Biochemist: The target is a GNAT family N-acetyltransferase from Bacteroidota.

Target sequence: MSTKLRTASPEDIPTIIQLQEQIWEPTYRSILEPDQIEYMFAAMYSPEALLEQMTRMGHTFVLLEVDEGEAKPVLRGFAAFAPYVADTKIYKLHKIYVLPATQGSGYGKLLIQEIEQRCQELGAEELQLNVNRFNKALHFYQKQGFRVVREEDIAIGSYWMNDYIMSKPLREPFVRNSNQV

Starting binder: DDVVLSLESELISWVRWNIGGVNWLLFIFRARARLRDDDGEEVTVRFVLYILVDYNEDDDTFTVRSVFVEYDPN

A model of the two together, with the target as the first chain:
């Protein structure tokens, strides 16, 4: 079994939506009301919204594909990141999702490590993310070296997301998984 | 303050999505604009245009939904 991490293009948008349809509601059903879950999915994962994110907003999407012995690799997760407009030394991990049935396979760790490496190569000094205060993923991010730096309530339409903002310093752009001198 | 000297574009790809029973067409153009600034310096700006269209099969109509631009800084 092998994994591949590749940059998405707009042609991948249907596949991303199809995967996220399997992830979104189960992720938030114990955290958010059903109307909010539906509203936010439509707002962020329509074809138009994803195209805008990939193009005008400059988000880089990374796909985790797994070769499970089939003729084609299967998509099991994805992430998205971009620099802050006001400070390009700070990058934001906007999305990281792994198909729930594959939990315990280390795919979340593979994704976040790839994002960190890509951000380091682009000159980032810090990676930030938002996580809902009641989302179990908080513990995963803490294990990856993120720490809570503040709380934020974010208006989304008539709804709120009650988030922690977490931060991780990217301290060593010159020290990679390299066997060089 | 910049003056556009020329604008050229080329369709480089198109994609059809069928999502939720809706037909979408995405047209992707590579474009090049030559500009002259206030100092008379000429510069070429390269970018990609994304034109997203909703296609209604029932009456064979197209509606432009969005136009997005991605700059190539050379």
């Amino acid at each position: 079994m092998s994994t591949k991490l590749r940059t998405a293009s707009p042609e991948d948008i249907p596949t991303i939506i199809q995967l996220q349809e399997q992830i979104w509601e189960p992720t938030y059903r114990s955290i958010l009301e059903p109307d909010q879950i539906e509203y936010m999915f439509a707002a962020m994962y329509s074809p138009e919204a994803l195209l805008e994110q990939m193009t005008r907003m400059g988000h880089t999407f990374v796909l985790l594909e797994v070769d499970e012995g089939e003729a084609k690799p299967v998509l099991r997760g994805f992430a998205a990141f971009a620099p802050y407009v006001a400070d390009t030394k700070i990058y934001k991990l906007h999305k990281i999702y792994v198909l729930p049935a594959t939990q315990g396979s280390g795919y979340g760790k593979l994704l976040i490590q790839e994002i960190e490496q890509r951000c380091q190569e682009l000159g980032a000094e810090e990676l930030q993310l938002n996580v809902n205060r009641f989302n179990k993923a908080l513990h995963f991010y803490q294990k990856q070296g993120f720490r809570v730096v503040r709380e934020e309530d974010i208006a989304i339409g008539s709804y709120w997301m009650n988030d922690y903002i977490m931060s991780k310093p990217l301290r060593e752009p010159f020290v990679r998984n390299s066997n060089q001198v | 303050d910049d003056v556009v000297l020329s604008l050229e574009s080329e369709l480089i790809s198109w994609v059809r999505w069928n999502i939720g029973g809706v037909n979408w067409l995405l047209f992707i153009f590579r474009a090049r604009a030559r500009l002259r600034d206030d100092d008379g310096e000429e510069v070429t700006v390269r970018f990609v245009l994304y034109i997203l269209v909703d296609y209604n099969e029932d009456d064979d109509t197209f509606t432009v939904r969005s136009v997005f631009v991605e700059y190539d800084p050379n």

Structural biologist: All structures and binding changes here are computational predictions, not measurements.

Biochemist: The first round is Y50L+F68R. The binder's Y50, on strand 3, touches the target's L51 and T55, while F68, on strand 4, meets target L51, E52 and R56. What happens?

Structural biologist: It ranks far worse, with no reliable pose. Removing both aromatic rings may leave the target's L51 poorly covered.

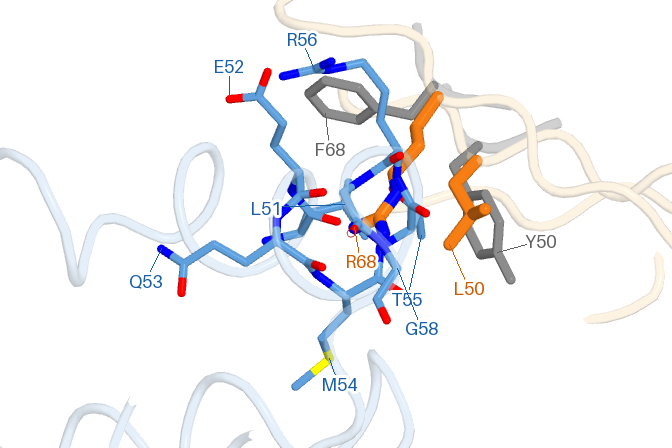
Y50L+F68R is overlaid on the earlier pose near target L51, T55 and R56, with old side chains gray, new ones orange and target residues blue. These views use one predicted model apiece and draw its polar contacts as dashes; the text goes by what most predictions agree on, which may be fewer bonds.

Biochemist: And I19V+L52Q+F68A? Besides F68, that changes I19 on strand 1, against target P14, I17 and P47, and L52 on strand 3, against target E48 and L51.

Structural biologist: It ranks worse, and its placement is uncertain. Each mutation gives up nonpolar surface, so they may share the blame.

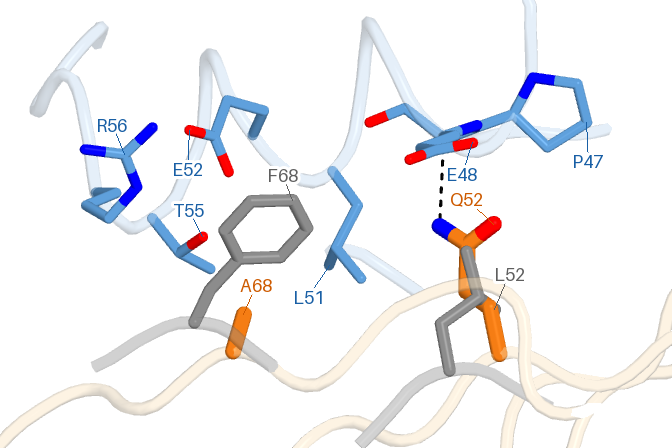
L52Q and F68A appear near target E48, L51 and R56.

Biochemist: What about S13Y+I19V+L52W? S13, on strand 1, only grazes the target's E11.

Structural biologist: This ranks far worse, again without a dependable pose. Tryptophan might crowd the target around E48, but no mutation is isolated.

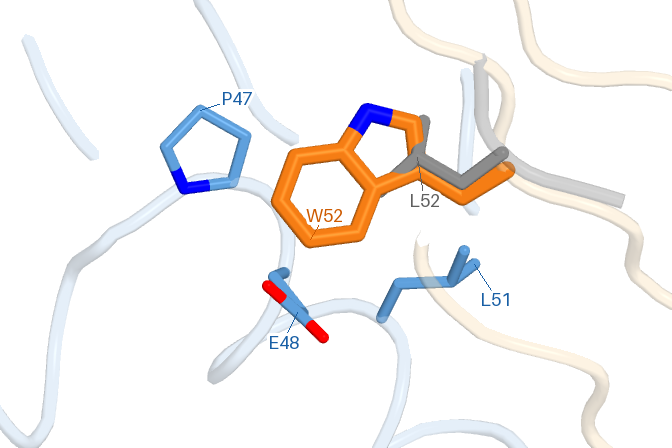
L52W is overlaid on the earlier pose beside target P47, E48 and L51.

Biochemist: Next is L26E+V69F+E70K. L26, on strand 2, touches target L51. On strand 4, V69 brushes target R56 and E70 has no consistent partner.

Structural biologist: The combination is predicted to be strongly deleterious, and no convincing pose emerges. Burying glutamate against leucine is one plausible cost.

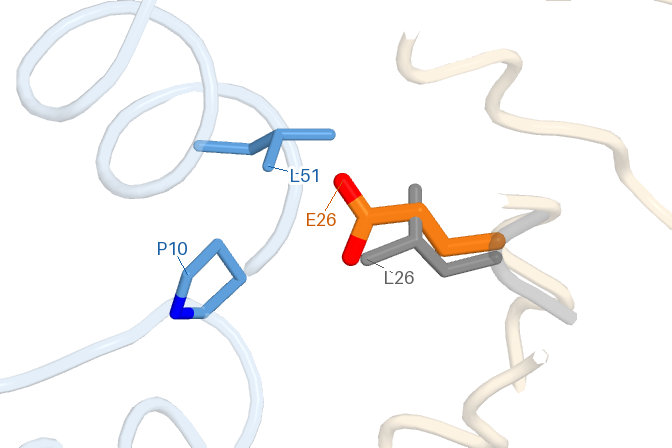
L26E is overlaid on the earlier pose near target P10 and L51.

Biochemist: How does W17M+I19F+G20R fare? W17, near I19 on strand 1, rests on target I13, P14 and P47. G20, in a loop, makes no lasting contact.

Structural biologist: The modelled interface improves, making this the current lead. M17 keeps the tryptophan's partners. F19 trades target P14 for F41, A42, Y45 and S46, retaining I17 and P47. R20 lies against target F41 and forms salt bridges with E21 and E38, while S13 gains a hydrogen bond to target E11. Broader hydrophobic coverage and complementary charge probably help, though the credit can't be divided.

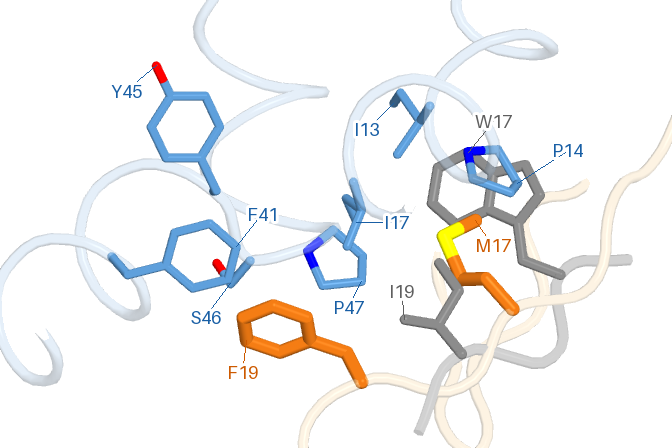
W17M and I19F are shown with target I13, P14, I17, F41, Y45 and P47.

Biochemist: From that lead, V15K+F68T? V15, on strand 1, touches target E11 and P14, and F68 now also reaches target T55.

Structural biologist: It is predicted to be neutral, so the lead stays. K15 keeps both partners, T68 retains only T55, and the binder's S66 loses its hydrogen bond to target E48. The contacts don't explain why these losses cost so little.

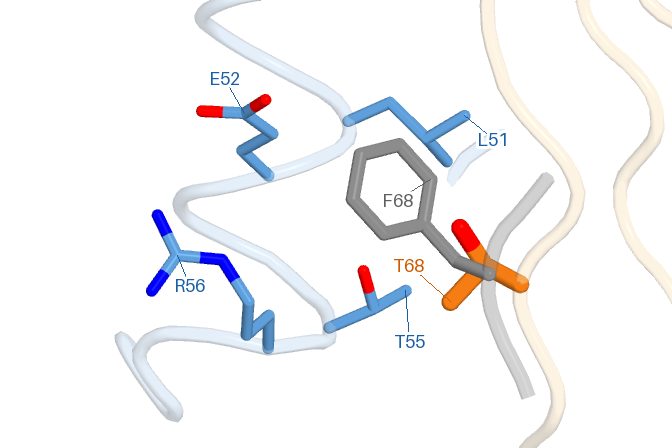
F68T is shown with target L51, E52, T55 and R56.

Biochemist: Take S13R+F19Y+S66A. S13 and strand 4's S66 hydrogen-bond to target E11 and E48, respectively, and F19 occupies the patch around target F41.

Structural biologist: The modelled interface deteriorates. R13 forms a salt bridge with E11, but A66 cannot hydrogen-bond through its side chain, Y19 loses target F41, A42 and Y45, and R20 lets go of target E21. Tyrosine's hydroxyl may suit that largely nonpolar patch poorly.

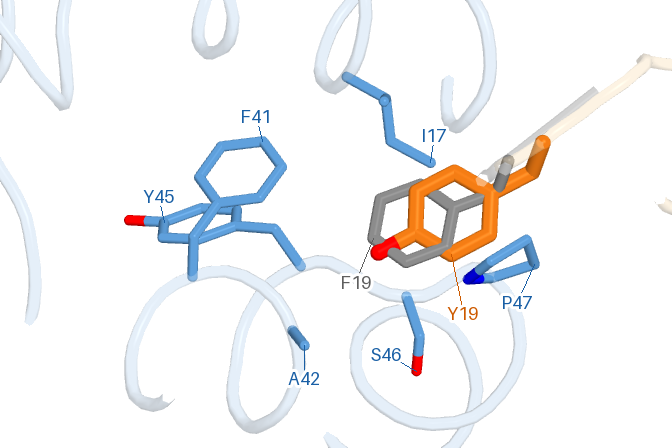
F19Y is shown with target I17, F41, A42, Y45 and P47.

Biochemist: What of W24Y+L26I, both on strand 2? W24 sits against target P47, and L26 currently touches target P10 and L51.

Structural biologist: It ranks better and becomes the current lead. Y24 keeps P47, I26 keeps only L51, and the binder's L52 loses target L51. Added contacts aren't the explanation; perhaps the smaller ring fits more easily, or the β-branched isoleucine steadies the strand.

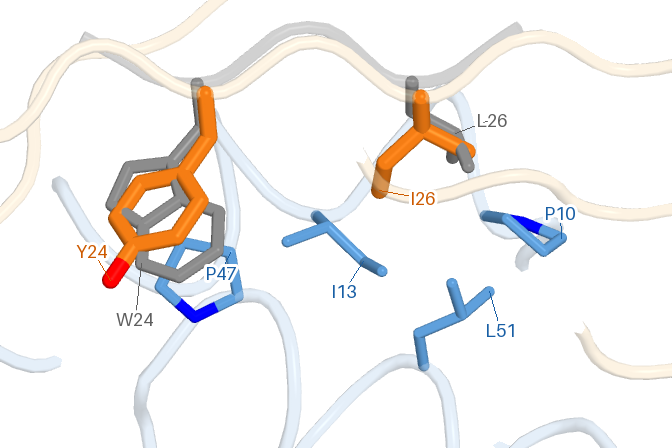
W24Y and L26I are shown with target P10, I13, P47 and L51.

Biochemist: On this lead, F68R+E70Q? F68 spans target L51, E52, T55 and R56, and E70 now touches target T55.

Structural biologist: The ranking hardly moves, and the lead stands. R68 forms a salt bridge with E52 but sits near the like-charged R56. Q70 hydrogen-bonds to the backbone of target M54, while the S66 hydrogen bond disappears. Gains and losses may cancel.

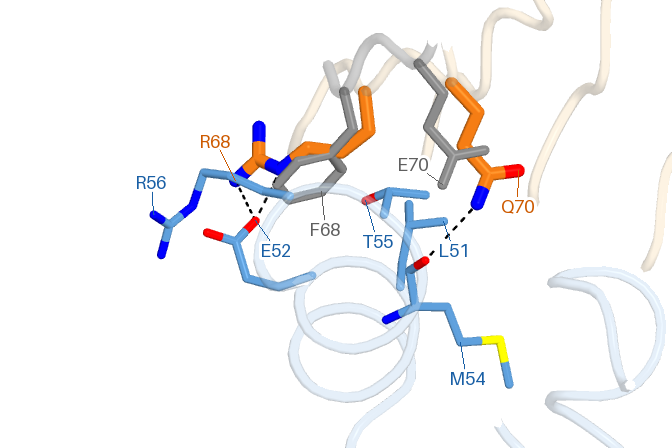
F68R and E70Q appear with target L51, E52, M54, T55 and R56.

Biochemist: And D59T+S66L? D59 is a loop residue without a regular partner, whereas S66 bonds to target E48.

Structural biologist: The pair is predicted to be neutral and isn't kept. Neither new residue holds a target contact, but the binder's R65 forms a salt bridge with E48, possibly compensating.

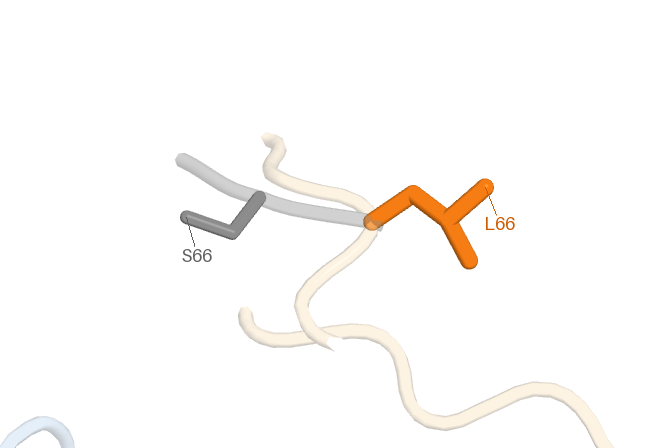
S66L is shown with the old binder overlaid on the new pose and no target residue near enough to draw.

Biochemist: How about L35I+E70L? L35, on strand 2, has no steady partner, and E70 touches target T55.

Structural biologist: The modelled interface is essentially unchanged, as is the lead. I35 stays out of contact and L70 still meets T55, suggesting that position 70 needs no charge.

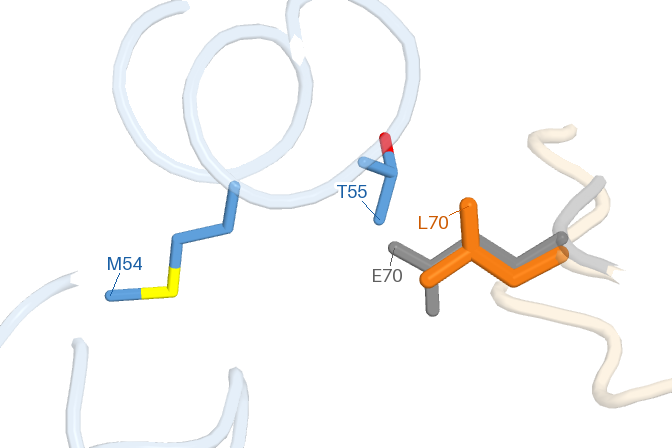
E70L is shown beside target M54 and T55.

Biochemist: Then F19H+F68E, replacing the rings against target F41 and L51?

Structural biologist: That ranks worse. E68 gains a salt bridge with target R56, but H19 retains only target P47, and R20 loses target E21. Since other polar replacements at 68 appear in neutral rounds, I suspect the smaller, more polar histidine.

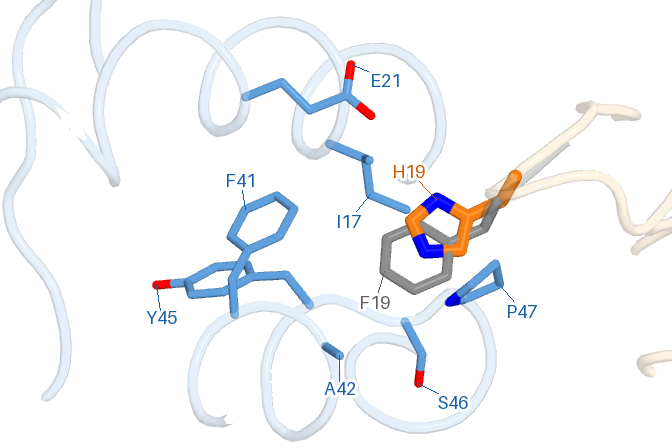
F19H is shown with target I17, E21, F41, Y45 and P47.

Biochemist: What does I26M+L52K do? I26 touches target L51, and L52 touches target E48.

Structural biologist: The modelled interface deteriorates sharply. M26 adds target P10 and K52 reaches L51, but the lysine forms no salt bridge with E48, and S66 loses that glutamate. A partly buried, unpaired charge could be responsible, though methionine may contribute.

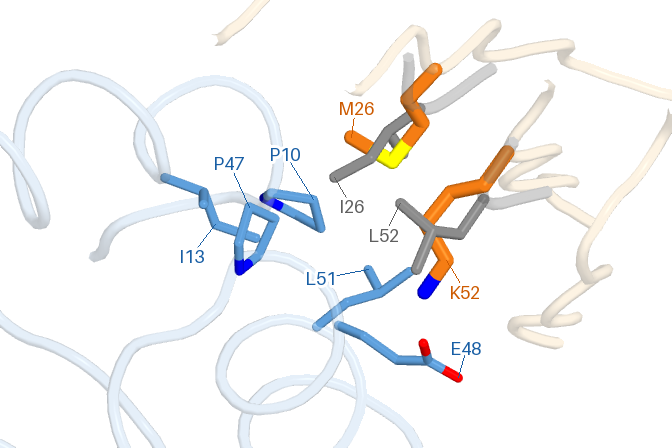
I26M and L52K appear with target P10, P47, E48 and L51.

Biochemist: Consider S13K+E70L, where the serine hydrogen-bonds to target E11 and the glutamate touches target T55.

Structural biologist: It is predicted to be deleterious. L70 keeps T55, while K13 touches E11 with neither a hydrogen bond nor a salt bridge. Because E70L is tolerated alongside L35I, S13K is the likelier cause.

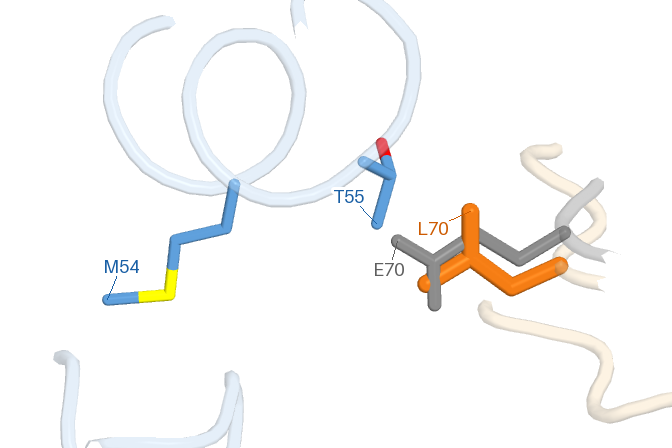
E70L appears next to target M54 and T55.

Biochemist: And S66L+F68R+E70Q, changing the strand 4 residues that cover target E48, L51, E52, T55 and R56?

Structural biologist: Together they rank worse, although each appears in a neutral round. L66 and Q70 have no stable contacts, and R68 keeps just T55 and R56. New salt bridges from the binder's R65 to target E48 and E52 apparently can't offset that.

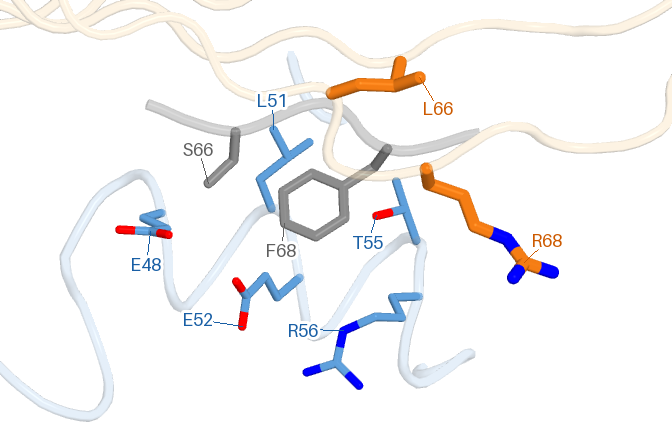
S66L and F68R are shown with target E48, L51, E52, T55 and R56.

Biochemist: What about R16W+Y50W? R16, on strand 1, skims target P14, and Y50 lies against target P10, L51 and T55.

Structural biologist: It ranks far worse. W16 makes no consistent contact and W50 keeps the tyrosine's partners, but M17 loses target I13 and F68 loses target R56. The larger ring at 50 may disturb the surrounding fit, though R16W can't be excluded.

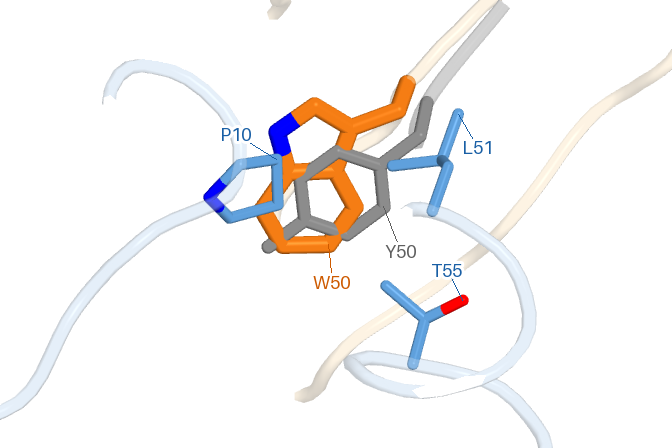
Y50W is shown with target P10, L51 and T55.

Biochemist: Which design is best overall?

Structural biologist: The one carrying W17M+I19F+G20R+W24Y+L26I. It ranks far better than the start, with a confidently predicted interface.

Final binder: DDVVLSLESELISWVRMNFRGVNYLIFIFRARARLRDDDGEEVTVRFVLYILVDYNEDDDTFTVRSVFVEYDPN

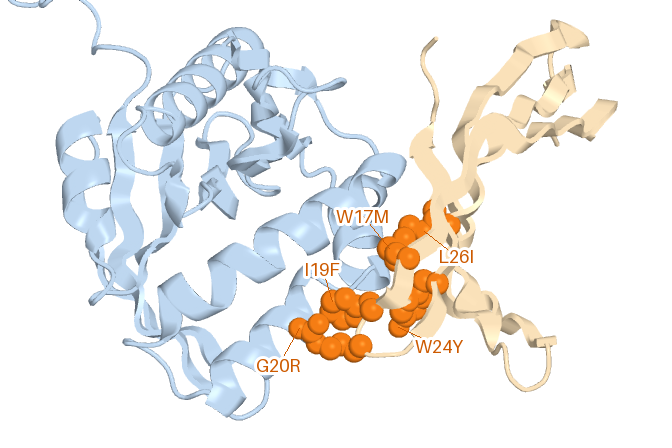
The final complex shows the target in pale blue, the binder in pale orange and the mutated side chains as orange spheres.

Biochemist: So what does this target want from a binder?

Structural biologist: The predictions favor a largely hydrophobic sheet against its helices, with polar partners for its glutamates. That means phenylalanine at binder position 19 for the patch around target I17, F41 and Y45, and arginine at 20 for target E21 and E38. M17 and Y24 cover target P47, I26 and Y50 cover target L51, and L52 sits against target E48. Small serines at 13 and 66 supply hydrogen bonds to target E11 and E48.

Positions 68 and 70 look more tolerant, though not when changed together with 66. The predictions argue against polar rings at 19, long side chains at 13, glutamate at 26, and replacing Y50 or L52. Every round combines mutations, so these preferences remain inferences.